Mutating a minibinder against an NYN domain-containing protein from Rhodobacterales

Target sequence: MRRSKAPENWAVVDGSNILHWREGIPDIATVREVVDALTASGLTPGVVFDANVGYKISDRYMNYKALASLLGLPVDRVMVAPKGTPADPLILQVARDLGATIVTNDRFRDWVDDYPNVLQAKELVQGGYRNGTLWLAL

Starting binder: EDLDDLTVEEMRERMKPYGGAAKTFDKYAKKAEALDDDDDDLDELKDFLRSFYLFMSFALGRLQ

In silico complex, binder last:
Amino acid sequence: MRRSKAPENWAVVDGSNILHWREGIPDIATVREVVDALTASGLTPGVVFDANVGYKISDRYMNYKALASLLGLPVDRVMVAPKGTPADPLILQVARDLGATIVTNDRFRDWVDDYPNVLQAKELVQGGYRNGTLWLAL
Amino acid sequence: EDLDDLTVEEMRERMKPYGGAAKTFDKYAKKAEALDDDDDDLDELKDFLRSFYLFMSFALGRLQ
């Protein structure tokens, strides 16, 4: 067998982290750019947000269906953590269960002891903007 | 194919083969059982449970 990547080449996208990649300003279009770039690279993106995302972009709660519509994704590709729940352990757990790459600039320092196999066996794909252009360290 | 019509208990049953994902689902399903029917936190928690179910069922069910 080939390199053991996630079946269907899943990428778990830390949506709430990426939301702020463009100069720290919350912008759902940034997440959409990342999703599009991952798809173009042959990966299957699934996005995890914390419960605050709707309040940051529209001053109200937004569920997974609304966020999927904004991202141009099917509804089974977006997850919103419940109020008071950190998104980090959900992201790590999903990535572990799928054998997936994680797209984020978070180093998960608080979770290293709880998820050592995920953080050793999977690459964290970092990214950002330089001169207005998205880059991903695929 | 009408996955939006499943109850939390039906989703819990369908999640059982998925190991760690089933455990995560059950944790939050129990939180939902503890909330009053008119609690706004319940609506958000049910949205999470459905999104988690759809996401993981799509990903893991298609991998089999």
């Amino acid at each position: 067998m080939r390199r053991s990547k996630a079946p269907e080449n899943w990428a778990v996208v830390d949506g709430s982290n990426i939301l702020h990649w463009r100069e720290g300003i919350p912008d759902i279009a940034t997440v959409r750019e990342v999703v599009d770039a991952l798809t173009a690279s042959g990966l299957t993106p699934g996005v995890v947000f914390d419960a605050n995302v709707g309040y940051k972009i529209s001053d109200r709660y937004m569920n997974y269906k609304a966020l999927a519509s904004l991202l141009g994704l099917p509804v089974d590709r977006v997850m919103v953590a419940p109020k008071g729940t950190p998104a980090d352990p959900l992201i790590l757990q999903v990535a572990r269960d799928l054998g997936a790459t994680i797209v984020t600039n978070d180093r998960f320092r608080d979770w290293v002891d709880d998820y050592p196999n995920v953080l050793q066996a999977k690459e964290l794909v970092q990214g950002g903007y330089r001169n207005g252009t998205l880059w991903l360290a695929l | 194919e009408d996955l939006d019509d499943l109850t939390v208990e039906e989703m819990r049953e369908r999640m059982k083969p998925y190991g760690g994902a089933a455990k995560t689902f059950d944790k939050y399903a129990k939180k939902a059982e503890a909330l009053d029917d008119d609690d706004d936190d319940l609506d958000e928690l049910k949205d999470f449970l459905r999104s988690f179910y759809l996401f993981m069922s799509f990903a893991l069910g298609r991998l089999q």

All structures and effects described here come from computer predictions of the interface, not from measurements.

1. Problem: The starting binder is the first parent. What happens with D4→H in a loop and L45→V in helix 3? Solution: Predicted affinity holds about level. Binder D4 forms a salt bridge with target K65, which histidine only grazes. The smaller V45 still meets target P82, while binder F48 loses target M79. A variant replaces the parent only when it improves on it, so neither mutation is kept.

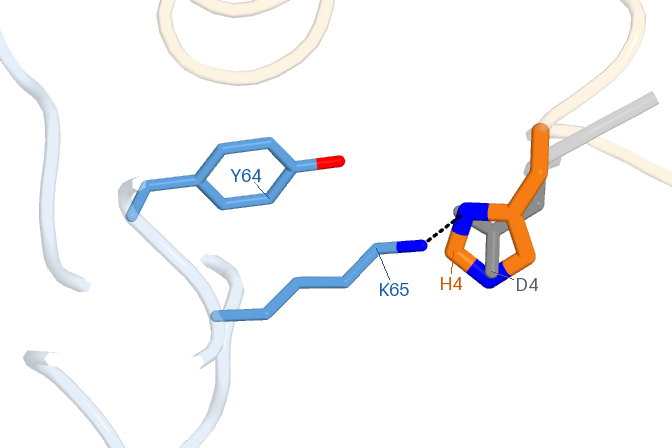
D4→H beside target Y64 and K65, with the old side chain in gray, the new one in orange and target residues in blue. These views use one predicted model apiece and draw its polar contacts as dashes; the text goes by what most predictions agree on, which may be fewer bonds.

2. Problem: How do D41→W and F48→D, both in helix 3, affect the parent? Solution: The pair is computed to be neutral. Binder W41 rests against target K83 in place of a salt bridge. Binder position 48 gives up target M79, A81 and L90, but aspartate hydrogen-bonds to target Y61 and the K83 backbone. Binder E44, D47 and S51 also gain hydrogen bonds, though A21 loses one. The new polar contacts may offset the lost nonpolar packing.

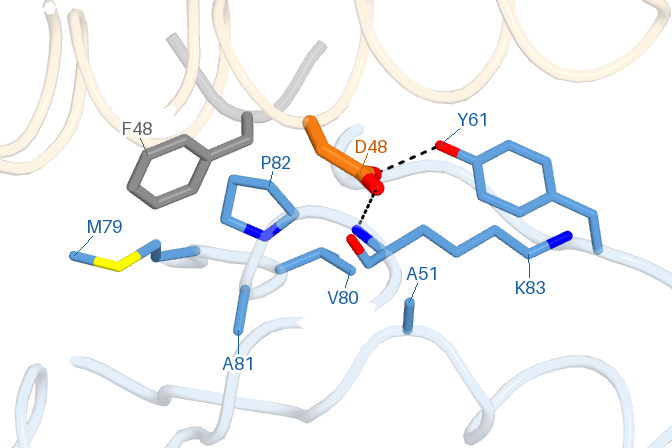
F48→D among target Y61, M79, V80, A81, P82 and K83.

3. Problem: Helix 3 receives E44→D and D47→F. What follows? Solution: There is little change in predicted affinity. Binder position 44 moves from target Y61 to P82 and K83, hydrogen-bonding to the latter's backbone. Binder F47 cannot keep aspartate's hydrogen bond to target Y61 but lies against N63 and Y64, and binder D41 loses its salt bridge. Gains and losses appear to balance.

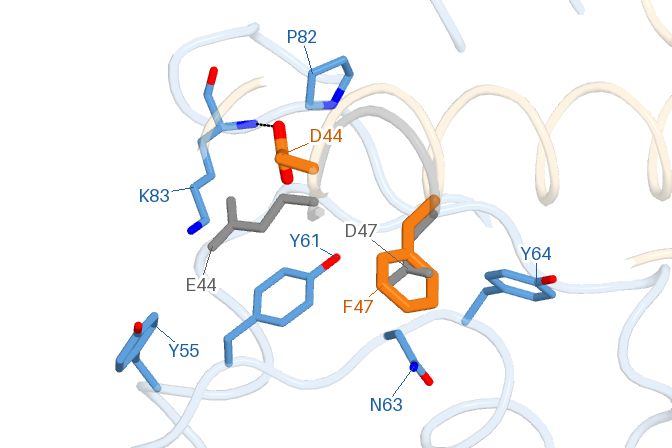
E44→D and D47→F with target Y61, N63, Y64, P82 and K83.

4. Problem: What is the effect of Y28→H in helix 2 with D47→S in helix 3? Solution: Predicted affinity stays close to the parent's. Binder Y28 sits against target P82 and T85, while D47 hydrogen-bonds to target Y61 and contacts N63. Both smaller replacements only brush those partners, suggesting that neither set of contacts is essential.

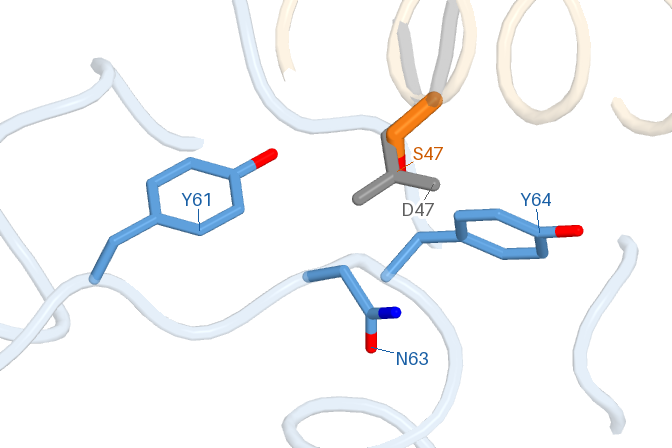
D47→S near target Y61, N63 and Y64.

5. Problem: D36→P falls in a binder loop and L63→P at the end of helix 3. How does the design fare? Solution: The computed effect is negligible. Binder position 36 has no lasting target contact either way, and P63 drops leucine's contact with target P7. Binder T24 switches its hydrogen bond from target Q93 to D97. Proline is probably tolerated because neither site lies in the middle of a helix.

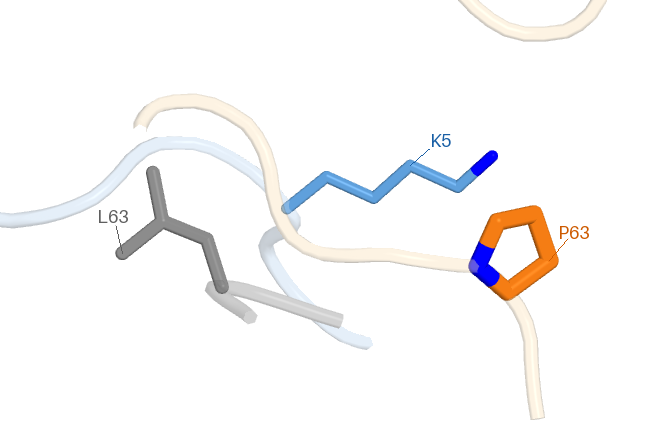
L63→P near target K5, with the old binder laid onto the new pose.

6. Problem: What do D41→E and F48→Y do in helix 3? Solution: Predicted affinity falls. The longer E41 scarcely reaches target K83, where aspartate makes a salt bridge. Binder Y48 keeps target A81, P82 and L90 but loses M79, and the backbone hydrogen bond from binder A21 to target D97 disappears. A hydroxyl may sit poorly on a ring held in this nonpolar patch, although the round does not separate the two mutations.

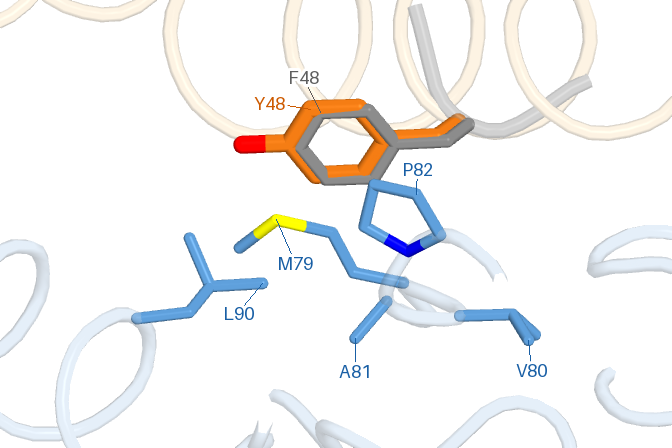
F48→Y with target M79, V80, A81, P82 and L90.

7. Problem: Methionine enters helices 2 and 3 through Y28→M and E44→M. What results? Solution: Predicted affinity is essentially unchanged. Binder M28 covers target P82 and T85 as tyrosine does, and M44 keeps target Y61 while adding K83. A flexible, uncharged chain seems an adequate substitute at both sites.

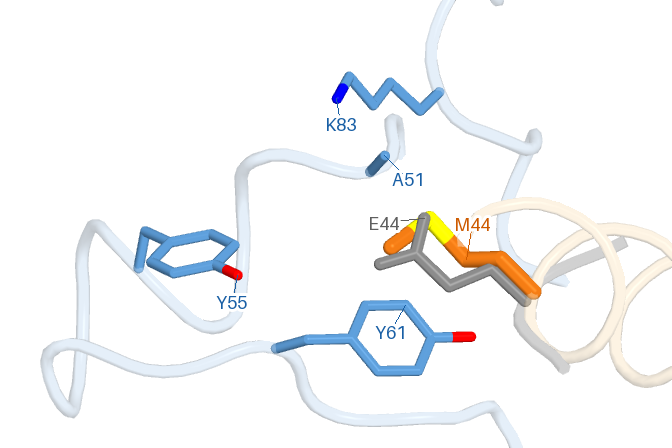
E44→M beside target A51, Y55, Y61 and K83.

8. Problem: How does the parent respond to L45→Y and F52→S in helix 3? Solution: The pair is computed to be unfavorable. Binder position 45 still contacts target P82, and position 52 still contacts target M79, so the partners alone do not explain the decline. Serine may bury less of the methionine than phenylalanine does, or tyrosine may fit less well than leucine.

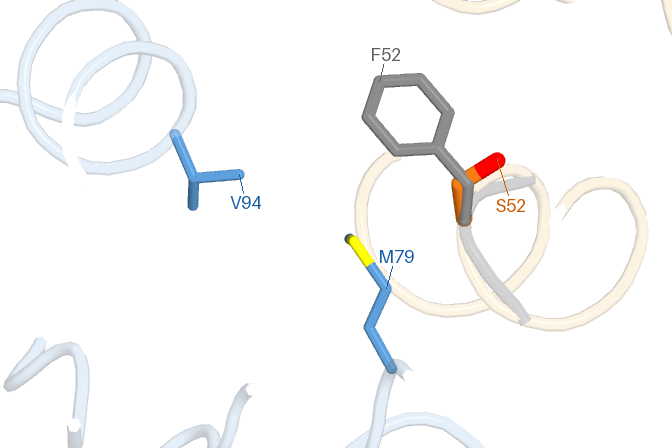
F52→S near target M79 and V94.

9. Problem: What comes of G20→S in helix 2 together with D40→R in helix 3? Solution: Predicted affinity rises, and both mutations pass into the new parent. Binder G20 hardly meets target D97, whereas serine hydrogen-bonds to it, and the backbone bond from binder A21 to that aspartate is lost. Binder position 40 makes no stable target contact before or after. The pairing of hydroxyl and carboxylate is a plausible cause, but the charge reversal could also contribute.

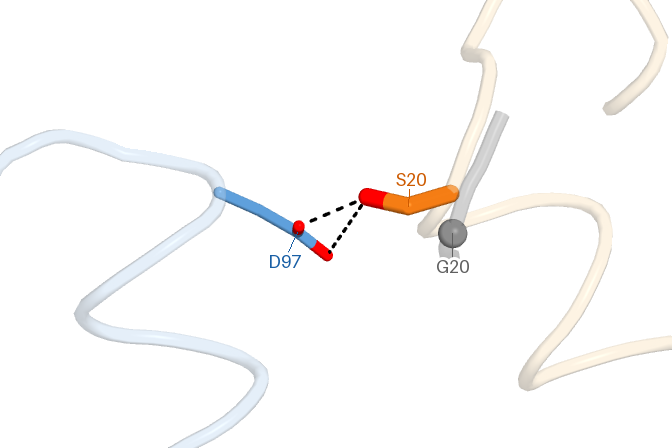
G20→S next to target D97.

10. Problem: This parent receives E9→D in helix 1 and F58→A in helix 3. What is the outcome? Solution: The mutations are computed to be about neutral. Neither residue at binder position 9 engages the target consistently. Binder F58 lies against target W10, D76 and R77, and alanine retains only D76. The ring apparently contributes less than its contacts suggest.

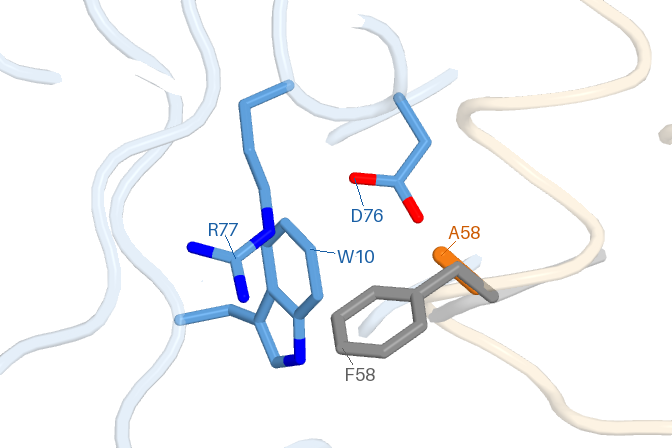
F58→A with target W10, D76 and R77.

11. Problem: What happens when E44→L and S51→L place leucines in helix 3? Solution: Predicted affinity falls sharply. Binder S51 fits against target Y64 and M79, but leucine keeps only Y64, and L44 merely skims glutamate's partner, target Y61. Binder D47 also loses target Y61 and N63, and binder R50 loses target Y64. A bulky residue at position 51 may wedge this stretch of helix away, though L44 could share the responsibility.

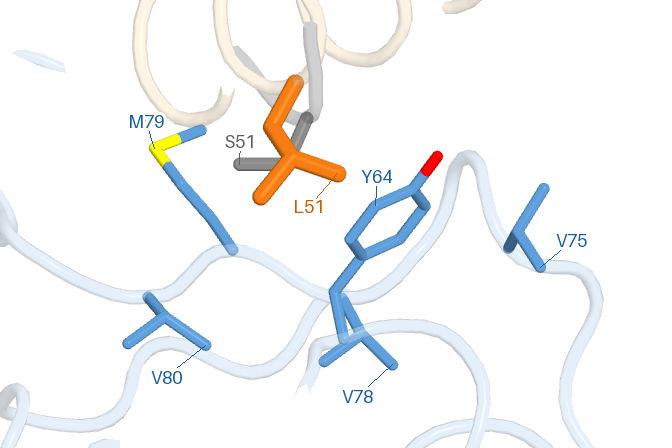
S51→L among target Y64, V75, V78, M79 and V80.

12. Problem: How do A21→L in helix 2 and D47→P in helix 3 compare with the parent? Solution: Together they are computed to be unfavorable. Binder L21 meets target D97 more fully than alanine does, but P47 exchanges the hydrogen bond to target Y61 and contact with N63 for packing against Y64. Binder D41 also loses its salt bridge. Since phenylalanine and serine are tolerated at position 47, distortion of the helix by proline is a likelier cause than the missing hydrogen bond.

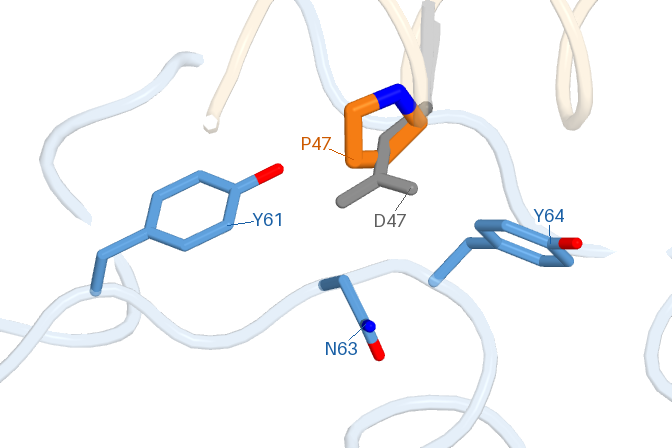
D47→P beside target Y61, N63 and Y64.

13. Problem: Helix 3 takes E44→V and F48→M. What is the effect? Solution: A fall in predicted affinity follows. Binder V44 still contacts target Y61, and M48 keeps target A81, P82 and L90 while adding V80. The losses lie elsewhere, as binder D47 leaves target Y61 and N63 and binder Y28 leaves target T85. Valine's weak preference for helices or methionine's different shape might shift the fit, but neither is tested alone.

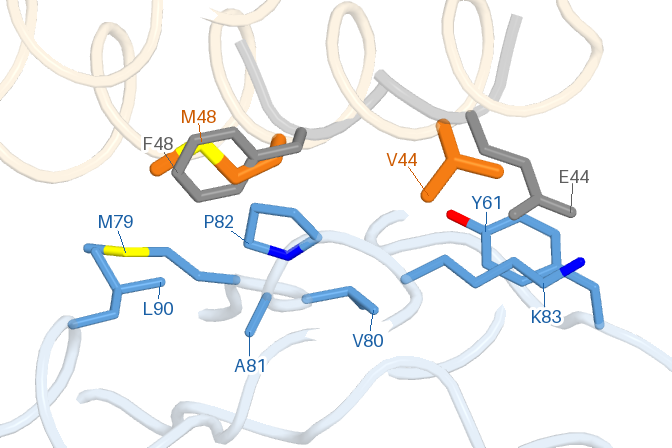
F48→M and E44→V with target Y61, V80, A81, P82 and L90.

14. Problem: What results from L3→V in a loop and Y28→H in helix 2? Solution: The pair is computed to be favorable, and this design becomes the parent. Binder V3 lightly touches target Y64, where leucine has no persistent contact. Binder H28 loosens tyrosine's packing against target P82 and T85, and binder F55 gains target D76. These small shifts do not clearly explain the gain. Y28→H also appears in the neutral round 4, so its own contribution is uncertain.

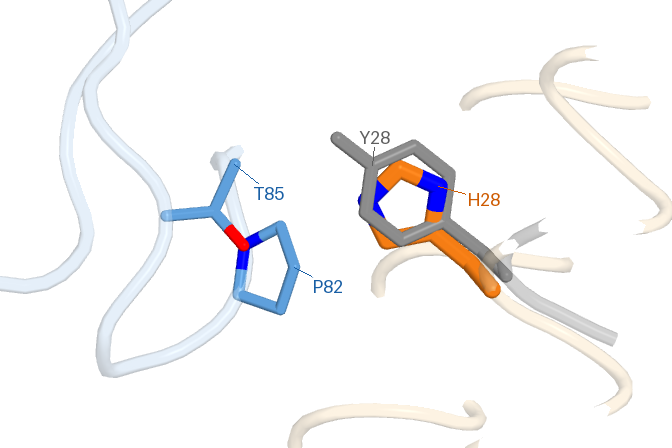
Y28→H near target P82 and T85.

15. Problem: How does this parent fare with K30→D in helix 2 and D47→S in helix 3? Solution: Predicted affinity hardly moves. Binder position 30 has no regular target partner with either charge. Binder S47 gives up the hydrogen bond to target Y61 and only grazes Y61, N63 and Y64. As in round 4, the aspartate's contacts seem dispensable.

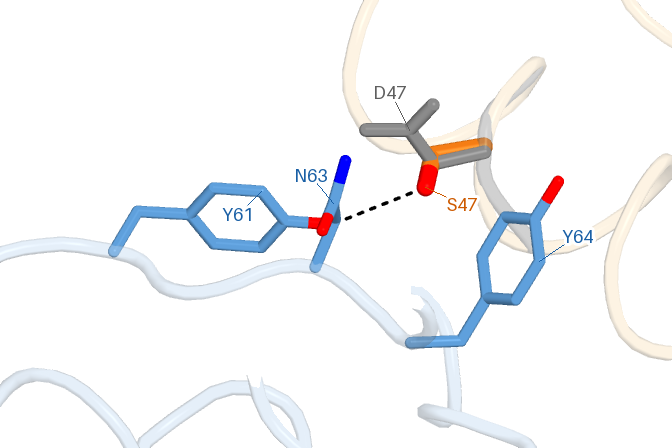
D47→S alongside target Y61, N63 and Y64.

16. Problem: What do F55→D and A59→V do in helix 3? Solution: They are computed to be strongly unfavorable. Binder F55 nestles among target W10, G46, D76, R77, V78, M79 and V94. Aspartate hydrogen-bonds to the V78 backbone but abandons W10, G46 and V94. Binder V59 keeps alanine's partners, target W10 and L98. Replacing a ring with a charge in a largely nonpolar pocket is the probable cause, though valine's extra bulk cannot be excluded.

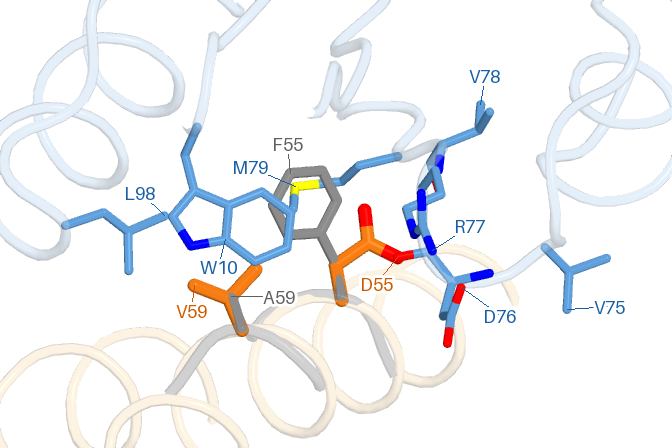
F55→D and A59→V among target W10, D76, R77, V78, M79 and L98.

17. Problem: F52→H and R62→P both alter helix 3. What follows? Solution: Predicted affinity remains about the same. Binder H52 keeps target M79 but loses L90, while binder F48 picks up target M79. Binder P62 trades arginine's contact with target A6 for a faint one with S4. Histidine may preserve enough of a ring's packing, and proline again seems acceptable near the chain's end.

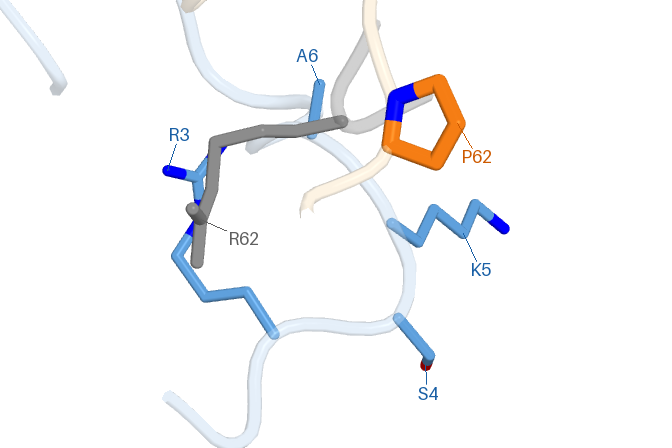
R62→P near target R3, S4, K5 and A6.

18. Problem: What is the result of S51→A and F58→A in helix 3? Solution: No appreciable change in affinity is predicted. Binder A51 retains both of serine's partners, target Y64 and M79, while A58 again holds only target D76, losing W10 and R77. Binder F48 and F55 lose target A81 and V78, respectively. Taken with round 11, this suggests that small size matters more than a hydroxyl at position 51.

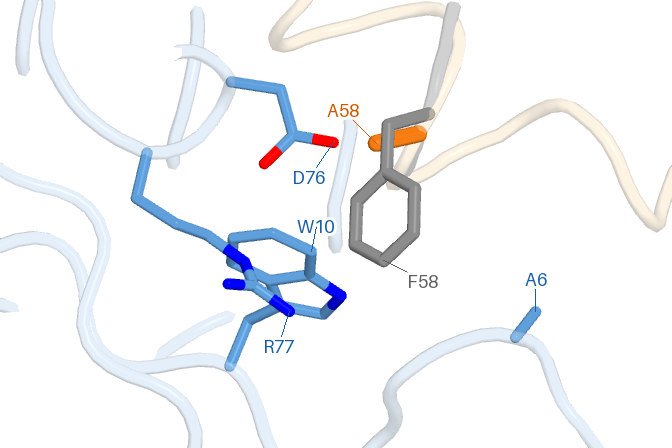
F58→A beside target A6, W10, D76 and R77.

The best design is the parent made in round 14. It carries L3→V, G20→S, Y28→H and D40→R, its interface is modelled with confidence, and its predicted affinity is far above that of the starting binder.

Final binder: EDVDDLTVEEMRERMKPYGSAAKTFDKHAKKAEALDDDDRDLDELKDFLRSFYLFMSFALGRLQ

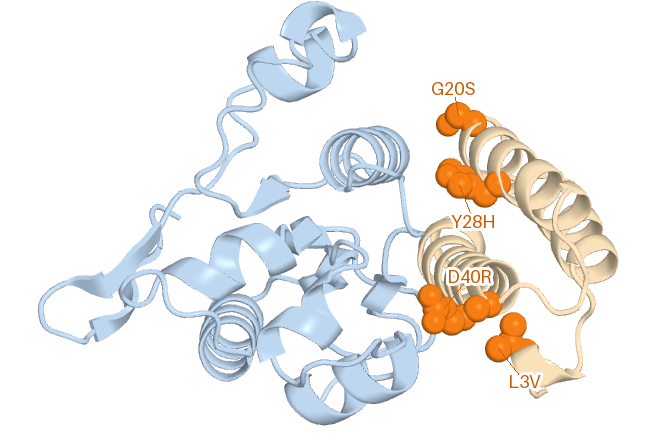
The whole final complex, with the target in pale blue, the binder in pale orange and side chains that differ from the start as orange spheres.

The predictions favor a binder whose helix 3 lays a mostly nonpolar face across the target, though paired mutations make each position's role an inference. They favor a large hydrophobic ring at binder position 55, among target W10, M79 and V94, and a small serine or alanine at binder position 51, against target Y64 and M79. Phenylalanine suits binder position 48, near target P82 and L90, although aspartate is tolerated alongside D41→W and new hydrogen bonds. A ring at binder position 52 covers target M79, and binder M56, A59 and L60 complete the face around target L98.

Outside that face, the favored design has binder S20 hydrogen-bonding to target D97, together with V3, H28 and R40, whose roles the contacts leave unclear. Binder positions 47 and 58 and the chain's tail have room for variation. The predictions argue against a charge at binder position 55, bulk at 51 and proline in the middle of helix 3, and more tentatively against serine at 52 and tyrosine or methionine at 48.